Student: A tryptophan sits in a loop beside a helix at this site on the Lichenibacterium ramalinae thioesterase. What does such a surface want from a nanobody?

Target: MIAEGDISLTRAEYDLLIRGHTWIRSVDPYASLSRGWSGIFVDMLEALDLAMTEIAVERPGSHVRVIEFTTKSKFGSMRVYCGLAGVSGPPDGVWRLLRAIIDRAEERSALTCERCGAPGRLREVDEWLMTLCDAHATLEERP

Starting nanobody: EVQLVESGGGLVQAGGSLRLSCVASGIPVEKLIIAWYRQPPGNERDWVATIGGDKTKLADSVKGRFTVSRDNAKNTLYLQMNSLEPEDTATYYCWDDPLDIWGQGTLVTVSS

Predicted complex (target, then binder):
């Protein structure tokens, strides 16, 4: 039996990864992250740091910030959702920049074992789609 | 708790120079995106400069006369003001964009 902490980050671990990314002003209390995607998530946050810095420098006083930030595991990939505050009207340019960074991280997760971070592929386990390496696919199939 | 404290203001003759400091506490300054604003007497606050990561930007009105820098070891940002003009007279504030935190301000008076 795999304990909950072995599959996903604990809330304390999740919050530690978020700490220091001050442009994230609120986080969904139910946000979760499969442990094997932690590295992808950190890389994504670092790329978003640079993007948020660029936005703030190029748009003085706009106070653009991320709200209602969340992550979920769905259909074998990491899914990231958030809103923006501090943008007047439709934020197509800002959203396009942020969306591109997030999309790349989500795409990487679809090729990465959600248990351990090794290369993986999409599999069906007990009618659930998951991305797993061979080793973890074998473990998930055994009682 | 994150705090910002400005210092270095004072009285200076036109053409002179001053360096303002913004000392951060509670978080490493390199994780902040700090803007300098100024508020002339009886007027609204005007943006002066922003520094975040390796990027900086200055308002057109101060470009070529002001520079902004960061000293991570001292957890301090600087606004170097050269060739000061009476129109530069204002209370100068530092502001952290993501956290929406202001310092108390430091007064700069430029005499003609």
């Amino acid at each position: 039996m795999i304990a909950e902490g072995d599959i996903s980050l604990t809330r304390a671990e999740y919050d530690l990864l978020i700490r220091g990314h001050t442009w994230i002003r609120s986080v969904d209390p139910y946000a979760s992250l499969s442990r094997g995607w932690s590295g992808i998530f950190v890389d994504m946050l670092e790329a978003l740091d640079l993007a948020m810095t660029e936005i703030a420098v190029e748009r003085p006083g706009s106070h653009v910030r991320v709200i209602e930030f969340t992550t979920k595991s769905k259909f074998g990939s990491m899914r990231v959702y958030c809103g923006l505050a501090g943008v007047s009207g439709p934020p197509d340019g800002v959203w396009r920049l942020l969306r591109a960074i997030i999309d790349r991280a989500e795409e990487r997760s679809a090729l990465t074992c959600e248990r351990c971070g090794a290369p993986g592929r999409l599999r069906e386990v007990d009618e659930w789609l998951m991305t797993l390496c061979d080793a973890h696919a074998t473990l998930e199939e055994r009682p | 708790e994150v705090q910002l404290v400005e210092s270095g203001g004072g009285l200076v003759q036109a053409g002179g120079s001053l360096r303002l400091s913004c000392v951060a506490s509670g978080i490493p300054v390199e994780k902040l995106i700090i803007a300098w604003y100024r508020q002339p007497p009886g007027n609204e606050r005007d943006w002066v400069a922003t520094i975040g990561g390796d990027k900086t930007k200055l308002a057109d009105s101060v470009k070529g006369r002001f520079t902004v820098s960061r000293d991570n070891a001292k957890n301090t940002l600087y606004l170097q003001m050269n060739s000061l003009e009476p129109e530069d007279t204002a209370t100068y504030y530092c502001w952290d964009d993501p956290l929406d935190i202001w310092g108390q301000g430091t007064l700069v008076t430029v005499s003609s």

Tutor: Every structure and binding outcome here is a computational prediction, and none comes from an assay. Numbering runs sequentially along each chain, and substitutions are always in the binder. Each trial builds on the best design so far, the template.

Student: What does L58Y+D97H+P98F do to target engagement?

Tutor: Predicted engagement is stronger, so this becomes the template. In CDR3, F98 keeps proline's contacts with the target's T22, W23 and R25, and also reaches M52 and A56 on the helix. H97 replaces a backbone hydrogen bond to target H63 with packing against H63 and A56 and a bond to V64's backbone. Binder position 58 makes no lasting contact either way. The new CDR3 rings probably fill the site better, though this trial cannot apportion credit.

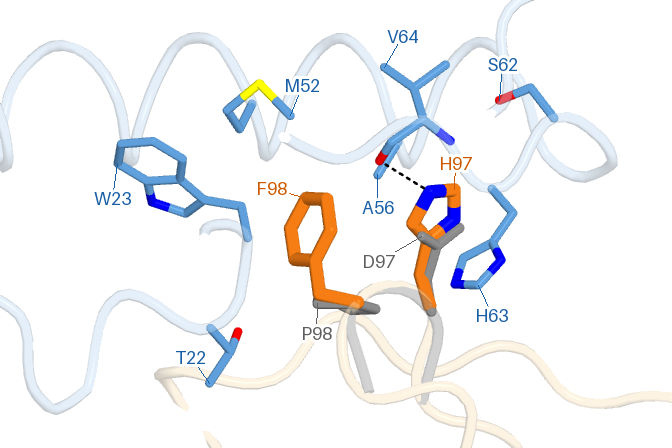
P98F and D97H near target W23, M52, A56 and H63, with old side chains gray, new ones orange and target residues blue. Each close-up shows one of several predicted models, with close polar atoms joined by dashes; the text goes by what most predictions agree on, which may be fewer bonds.

Student: What verdict would you give D100Y?

Tutor: Very unfavourable; predicted binding falls sharply. The CDR3 aspartate has no lasting contact, whereas tyrosine lies against target H63. Binder H97 then loses target H63 and V64, bonding to S62's backbone instead, and F98 loses its bond to target R25. Tyrosine seems to displace its neighbours.

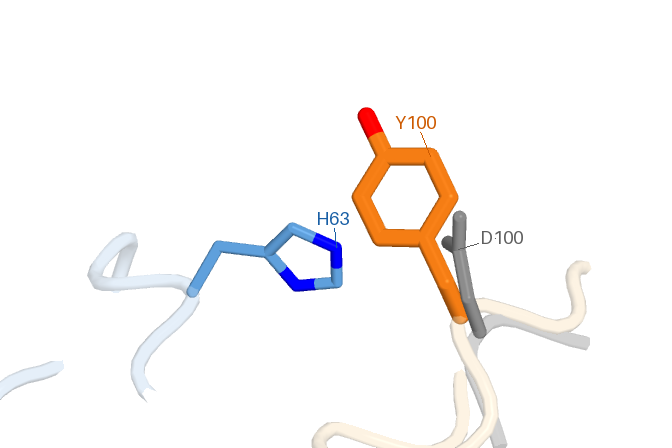
D100Y beside target H63.

Student: Is V29A+K55L an upgrade?

Tutor: Yes, a predicted upgrade, and both substitutions carry forward. In CDR2, leucine gives up lysine's salt bridge to target E54 but still rests against E54 and V57. A hydrophobic side chain may suit that valine better. Position 29 in CDR1 stays off the interface, although an indirect contribution is possible.

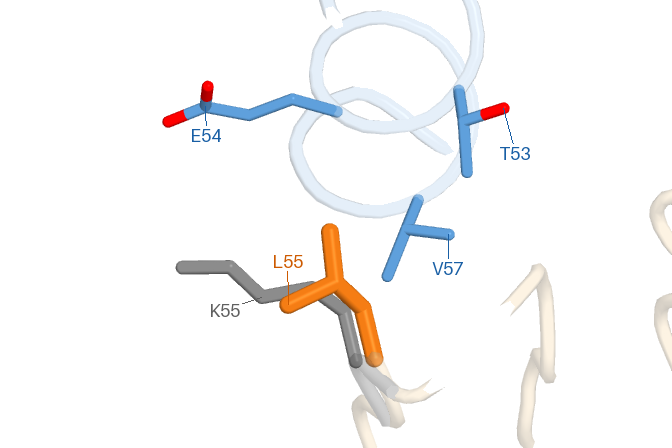
K55L beside target T53, E54 and V57.

Student: How would you classify the effect of I33F+G52E+L99V on affinity?

Tutor: Strongly detrimental, by prediction. In the template, I33 meets target T53, G52 grazes T53 and V57, and L99 meets T22. The variant cannot be placed reliably, so its contacts are unknown. Larger residues at 33 and 52 might crowd the helix.

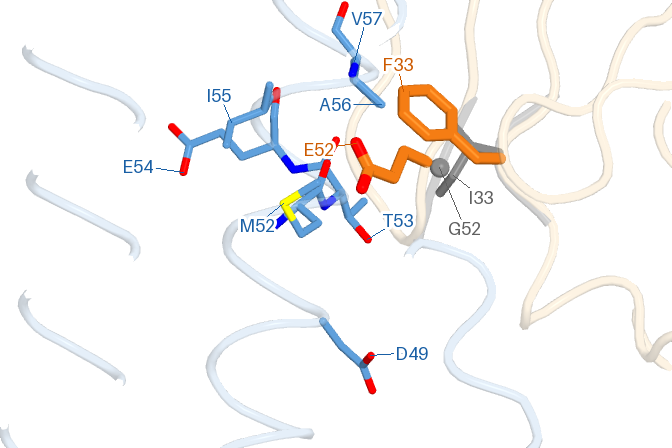
I33F and G52E laid onto the template's pose, near target T53, E54, A56 and V57.

Student: Suppose I33V is introduced. Is binding predicted to drop?

Tutor: No, it is predicted to rise, and V33 joins the template. This CDR1 position sits against target T53 both before and after, so the contacts don't explain the gain. The shorter side chain may simply fit more comfortably.

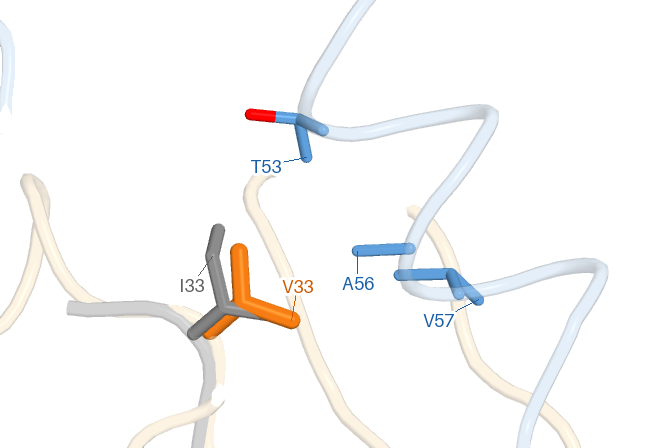
I33V beside target T53, A56 and V57.

Student: Summarise the binding consequence of T56R.

Tutor: Predicted binding is essentially unaltered, and the template keeps threonine. Either residue at this CDR2 position only brushes target V57, so arginine's charge apparently finds no partner. Framework Y37 loses its hydrogen bond to target P60's backbone, at little evident cost.

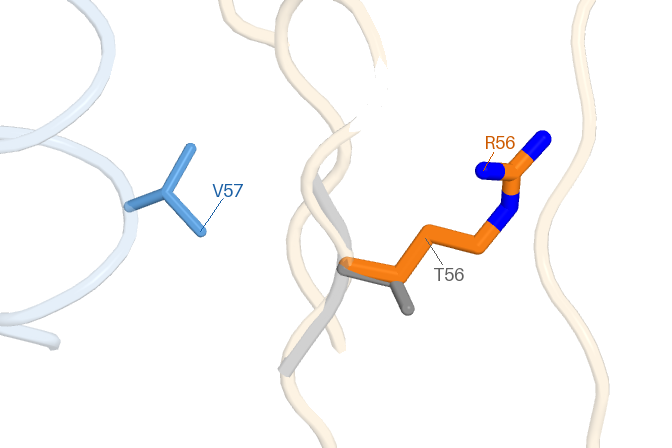
T56R near target V57.

Student: What would V33R+L55V+F98S do to engagement?

Tutor: Expect much weaker engagement. The original residues cover target T53, E54, V57 and the patch around W23, but the variant has no trustworthy pose to compare. Arginine may crowd the helix while the smaller residues remove packing.

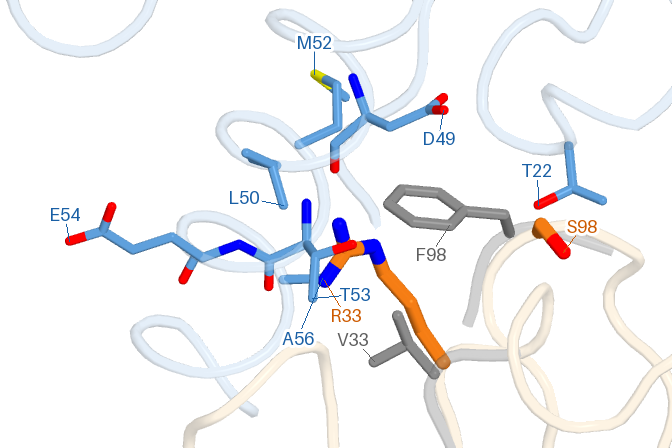
F98S and V33R laid onto the template's pose, near target T22, M52, T53 and A56.

Student: Your verdict on I51V?

Tutor: Neutral; predicted binding is about flat, and the template stands. Isoleucine and valine both just skim target V57, so trimming this CDR2 residue probably removes nothing the interface uses.

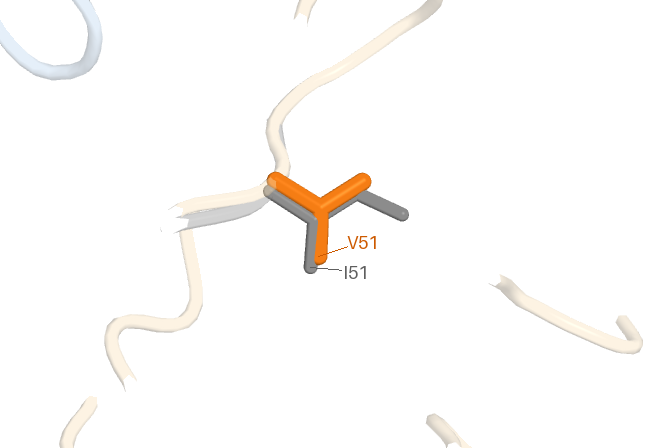
I51V, with no target residue close enough to draw.

Student: Is T56I+F98S an upgrade?

Tutor: No, a large predicted downgrade. Serine touches and hydrogen-bonds to target T22, but phenylalanine's contacts with W23, M52, A56 and R25 disappear. Binder position 56 remains marginal, and H97's added packing against target V64 doesn't compensate. Losing the ring is the likelier cause, since a small polar group cannot cover that hydrophobic patch.

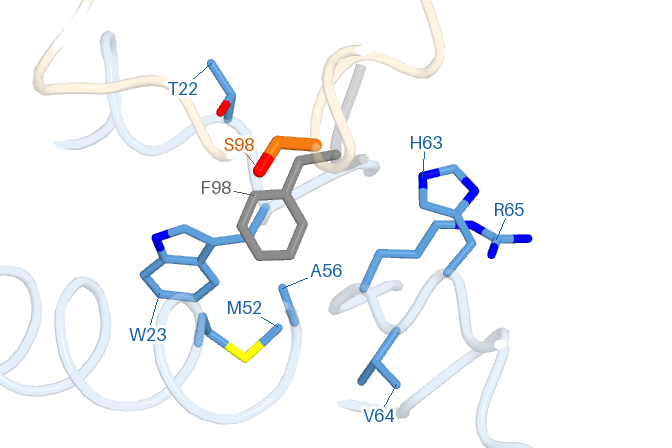
F98S among target T22, W23, M52 and A56.

Student: Is G53L+T56D enhancing, neutral or detrimental?

Tutor: Highly detrimental to computed affinity. Where glycine only grazes target T53, leucine presses against T53 and L50, and binder K31 gains a backbone bond to target T22. However, D56 drifts from target V57, binder L55 loses E54 and V57, and Y37 loses its bond to target P60. The added bulk may lever CDR2 off the helix, or aspartate may be repelled by the helix's glutamates.

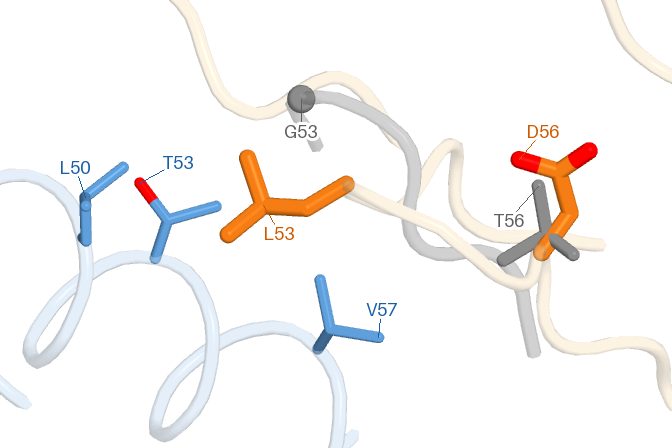
G53L and T56D near target L50, T53 and V57.

Student: With I51N+T56R+K57T, is binding predicted to drop?

Tutor: Yes, it is predicted to drop. Binder K57 lies along target V57 and E58 and bonds to E58's backbone; threonine contacts and bonds only to V57. Binder positions 51 and 56 stay peripheral, while the bonds to target P60 and R25 vanish. Because T56R alone is neutral, suspicion falls on threonine's short reach or on polar N51 unsettling CDR2.

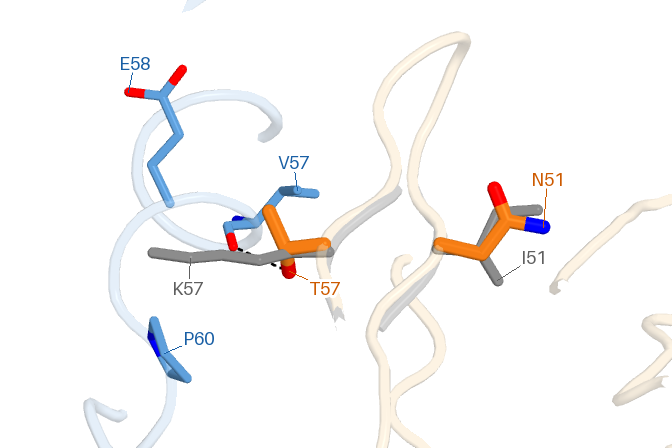
K57T and I51N near target V57, E58 and P60.

Student: Sum up T56V+F98I+L99Q for me.

Tutor: Greatly reduced binding is predicted. I98 exchanges all of phenylalanine's contacts for a backbone bond to target H63, and H97 loses its bond to target V64. Q99 still meets target T22, and V56 still skims V57. That points towards position 98, where branched isoleucine may be a poor substitute for a flat ring.

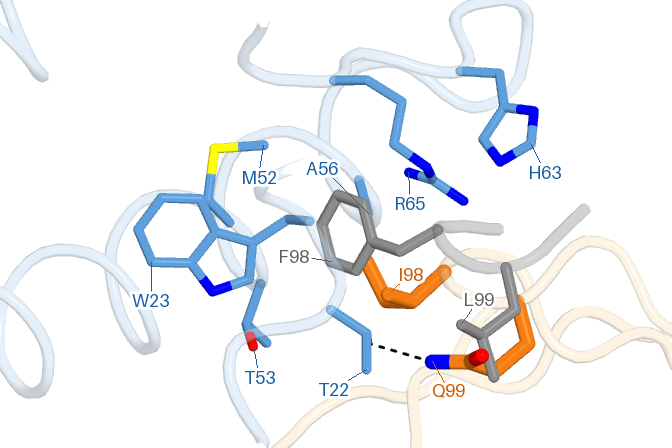
F98I and L99Q near target T22, W23, M52 and H63.

Student: Predict the consequence of L55F+W95F+F98L.

Tutor: Probably far weaker engagement. The template uses these positions to hold the target's helix, H63 and the W23 patch, respectively. No dependable pose emerges for the variant, so the damage cannot be traced to any one of them.

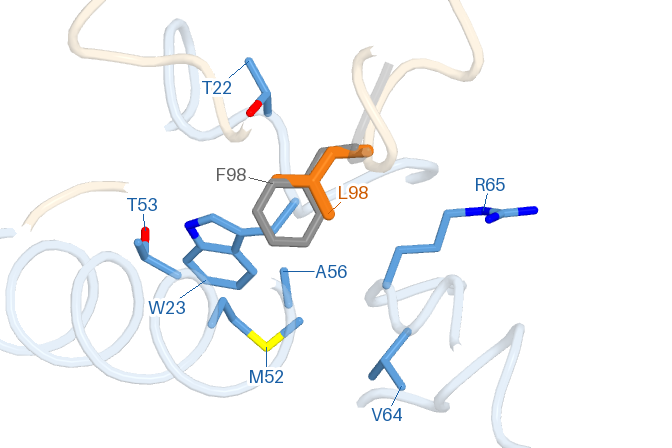
F98L laid onto the template's pose, near target T22, W23, M52 and A56.

Student: What is the verdict on H97K?

Tutor: Unfavourable; modelled binding goes down. Lysine keeps target A56 and hydrogen-bonds to the backbones of A56, R59, P60 and S62. Yet histidine's contacts with H63 and V64 go, as do the binder's bonds from Y37 and F98. New bonds from a flexible chain apparently cannot replace a well-seated ring.

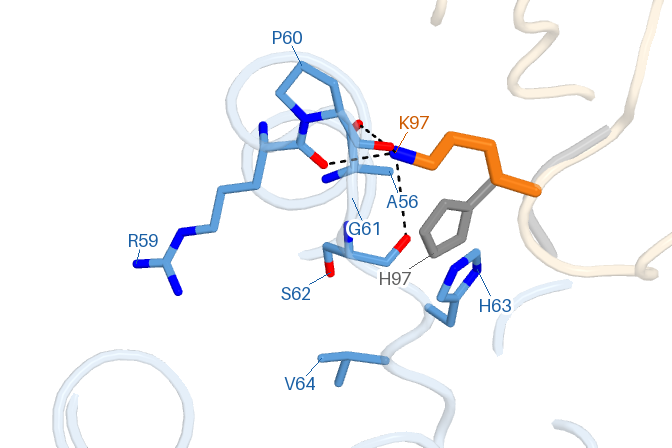
H97K among target A56, R59, P60, S62, H63 and V64.

Student: Is F98L alone an upgrade?

Tutor: No, a steep predicted downgrade. Leucine only grazes target T22, W23, R25, A56 and H63, and no longer reaches M52. This isolates position 98: being hydrophobic is not enough, and the ring's length and breadth seem necessary to span loop and helix.

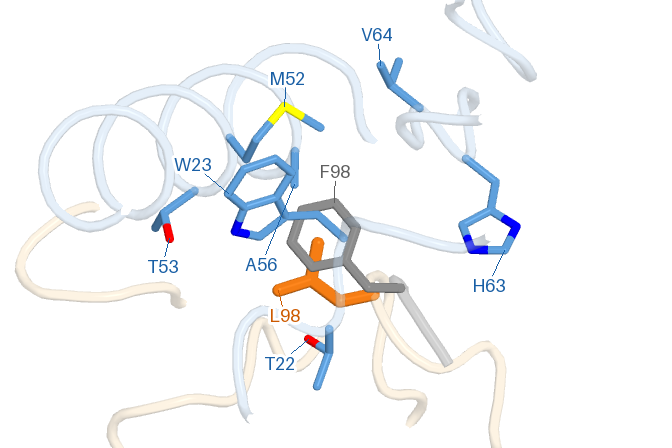
F98L among target T22, W23, M52, A56 and H63.

Student: How would you classify K57L?

Tutor: Detrimental to predicted affinity. The binder shifts, with leucine meeting target E54, I55 and E58. Lysine's contact with V57 and bond to E58's backbone are lost, along with binder Y37's bond to P60. Leucine's side chain cannot donate a hydrogen bond, which may let the pose slip.

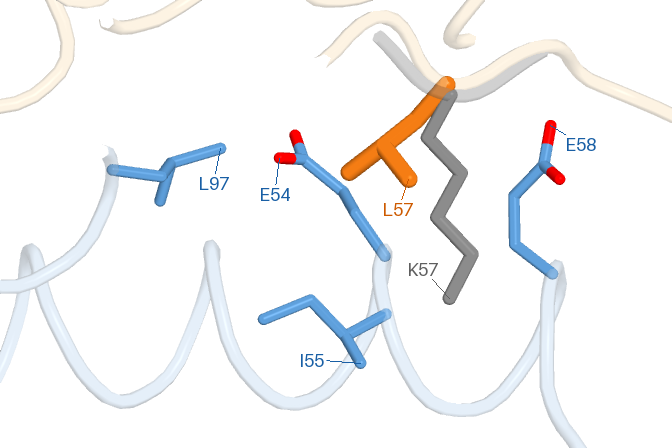
K57L with the old binder laid onto the new pose, near target E54, I55, E58 and L97.

Student: Which design is best overall?

Tutor: The one carrying V29A+I33V+K55L+L58Y+D97H+P98F. It is predicted to bind far better than the start, and its interface is modelled with confidence.

Final nanobody: EVQLVESGGGLVQAGGSLRLSCVASGIPAEKLVIAWYRQPPGNERDWVATIGGDLTKYADSVKGRFTVSRDNAKNTLYLQMNSLEPEDTATYYCWDHFLDIWGQGTLVTVSS

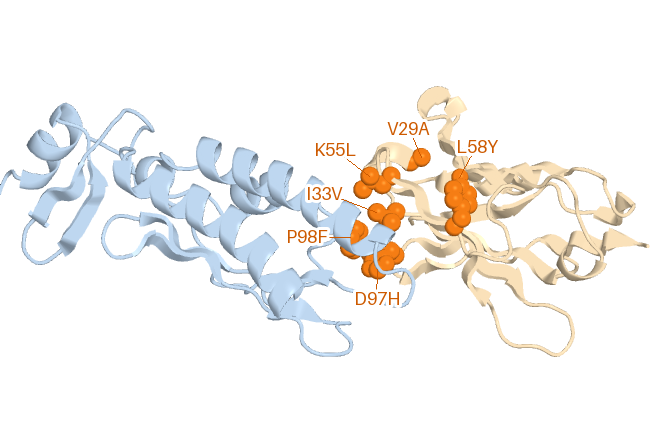
The final complex, with the target pale blue, the binder pale orange and side chains that differ from the start as orange spheres.

Student: So what does this target want?

Tutor: The predictions most clearly favour phenylalanine at binder position 98, bridging target T22 and W23 to M52 and A56, beside histidine at 97, against target H63. Along the helix, they favour compact valine at 33 and long, hydrogen-bonding lysine at 57, and probably leucine at 55. Binder Y37 and W47 hold target P60, while W95 and L99 meet target H63 and T22.

They disfavour replacing the ring at 98 with an aliphatic or small polar residue, as well as lysine at 97, leucine at 57 and tyrosine at 100. Added bulk at 33, 52 or 53 also looks risky, though that evidence comes only from combined substitutions.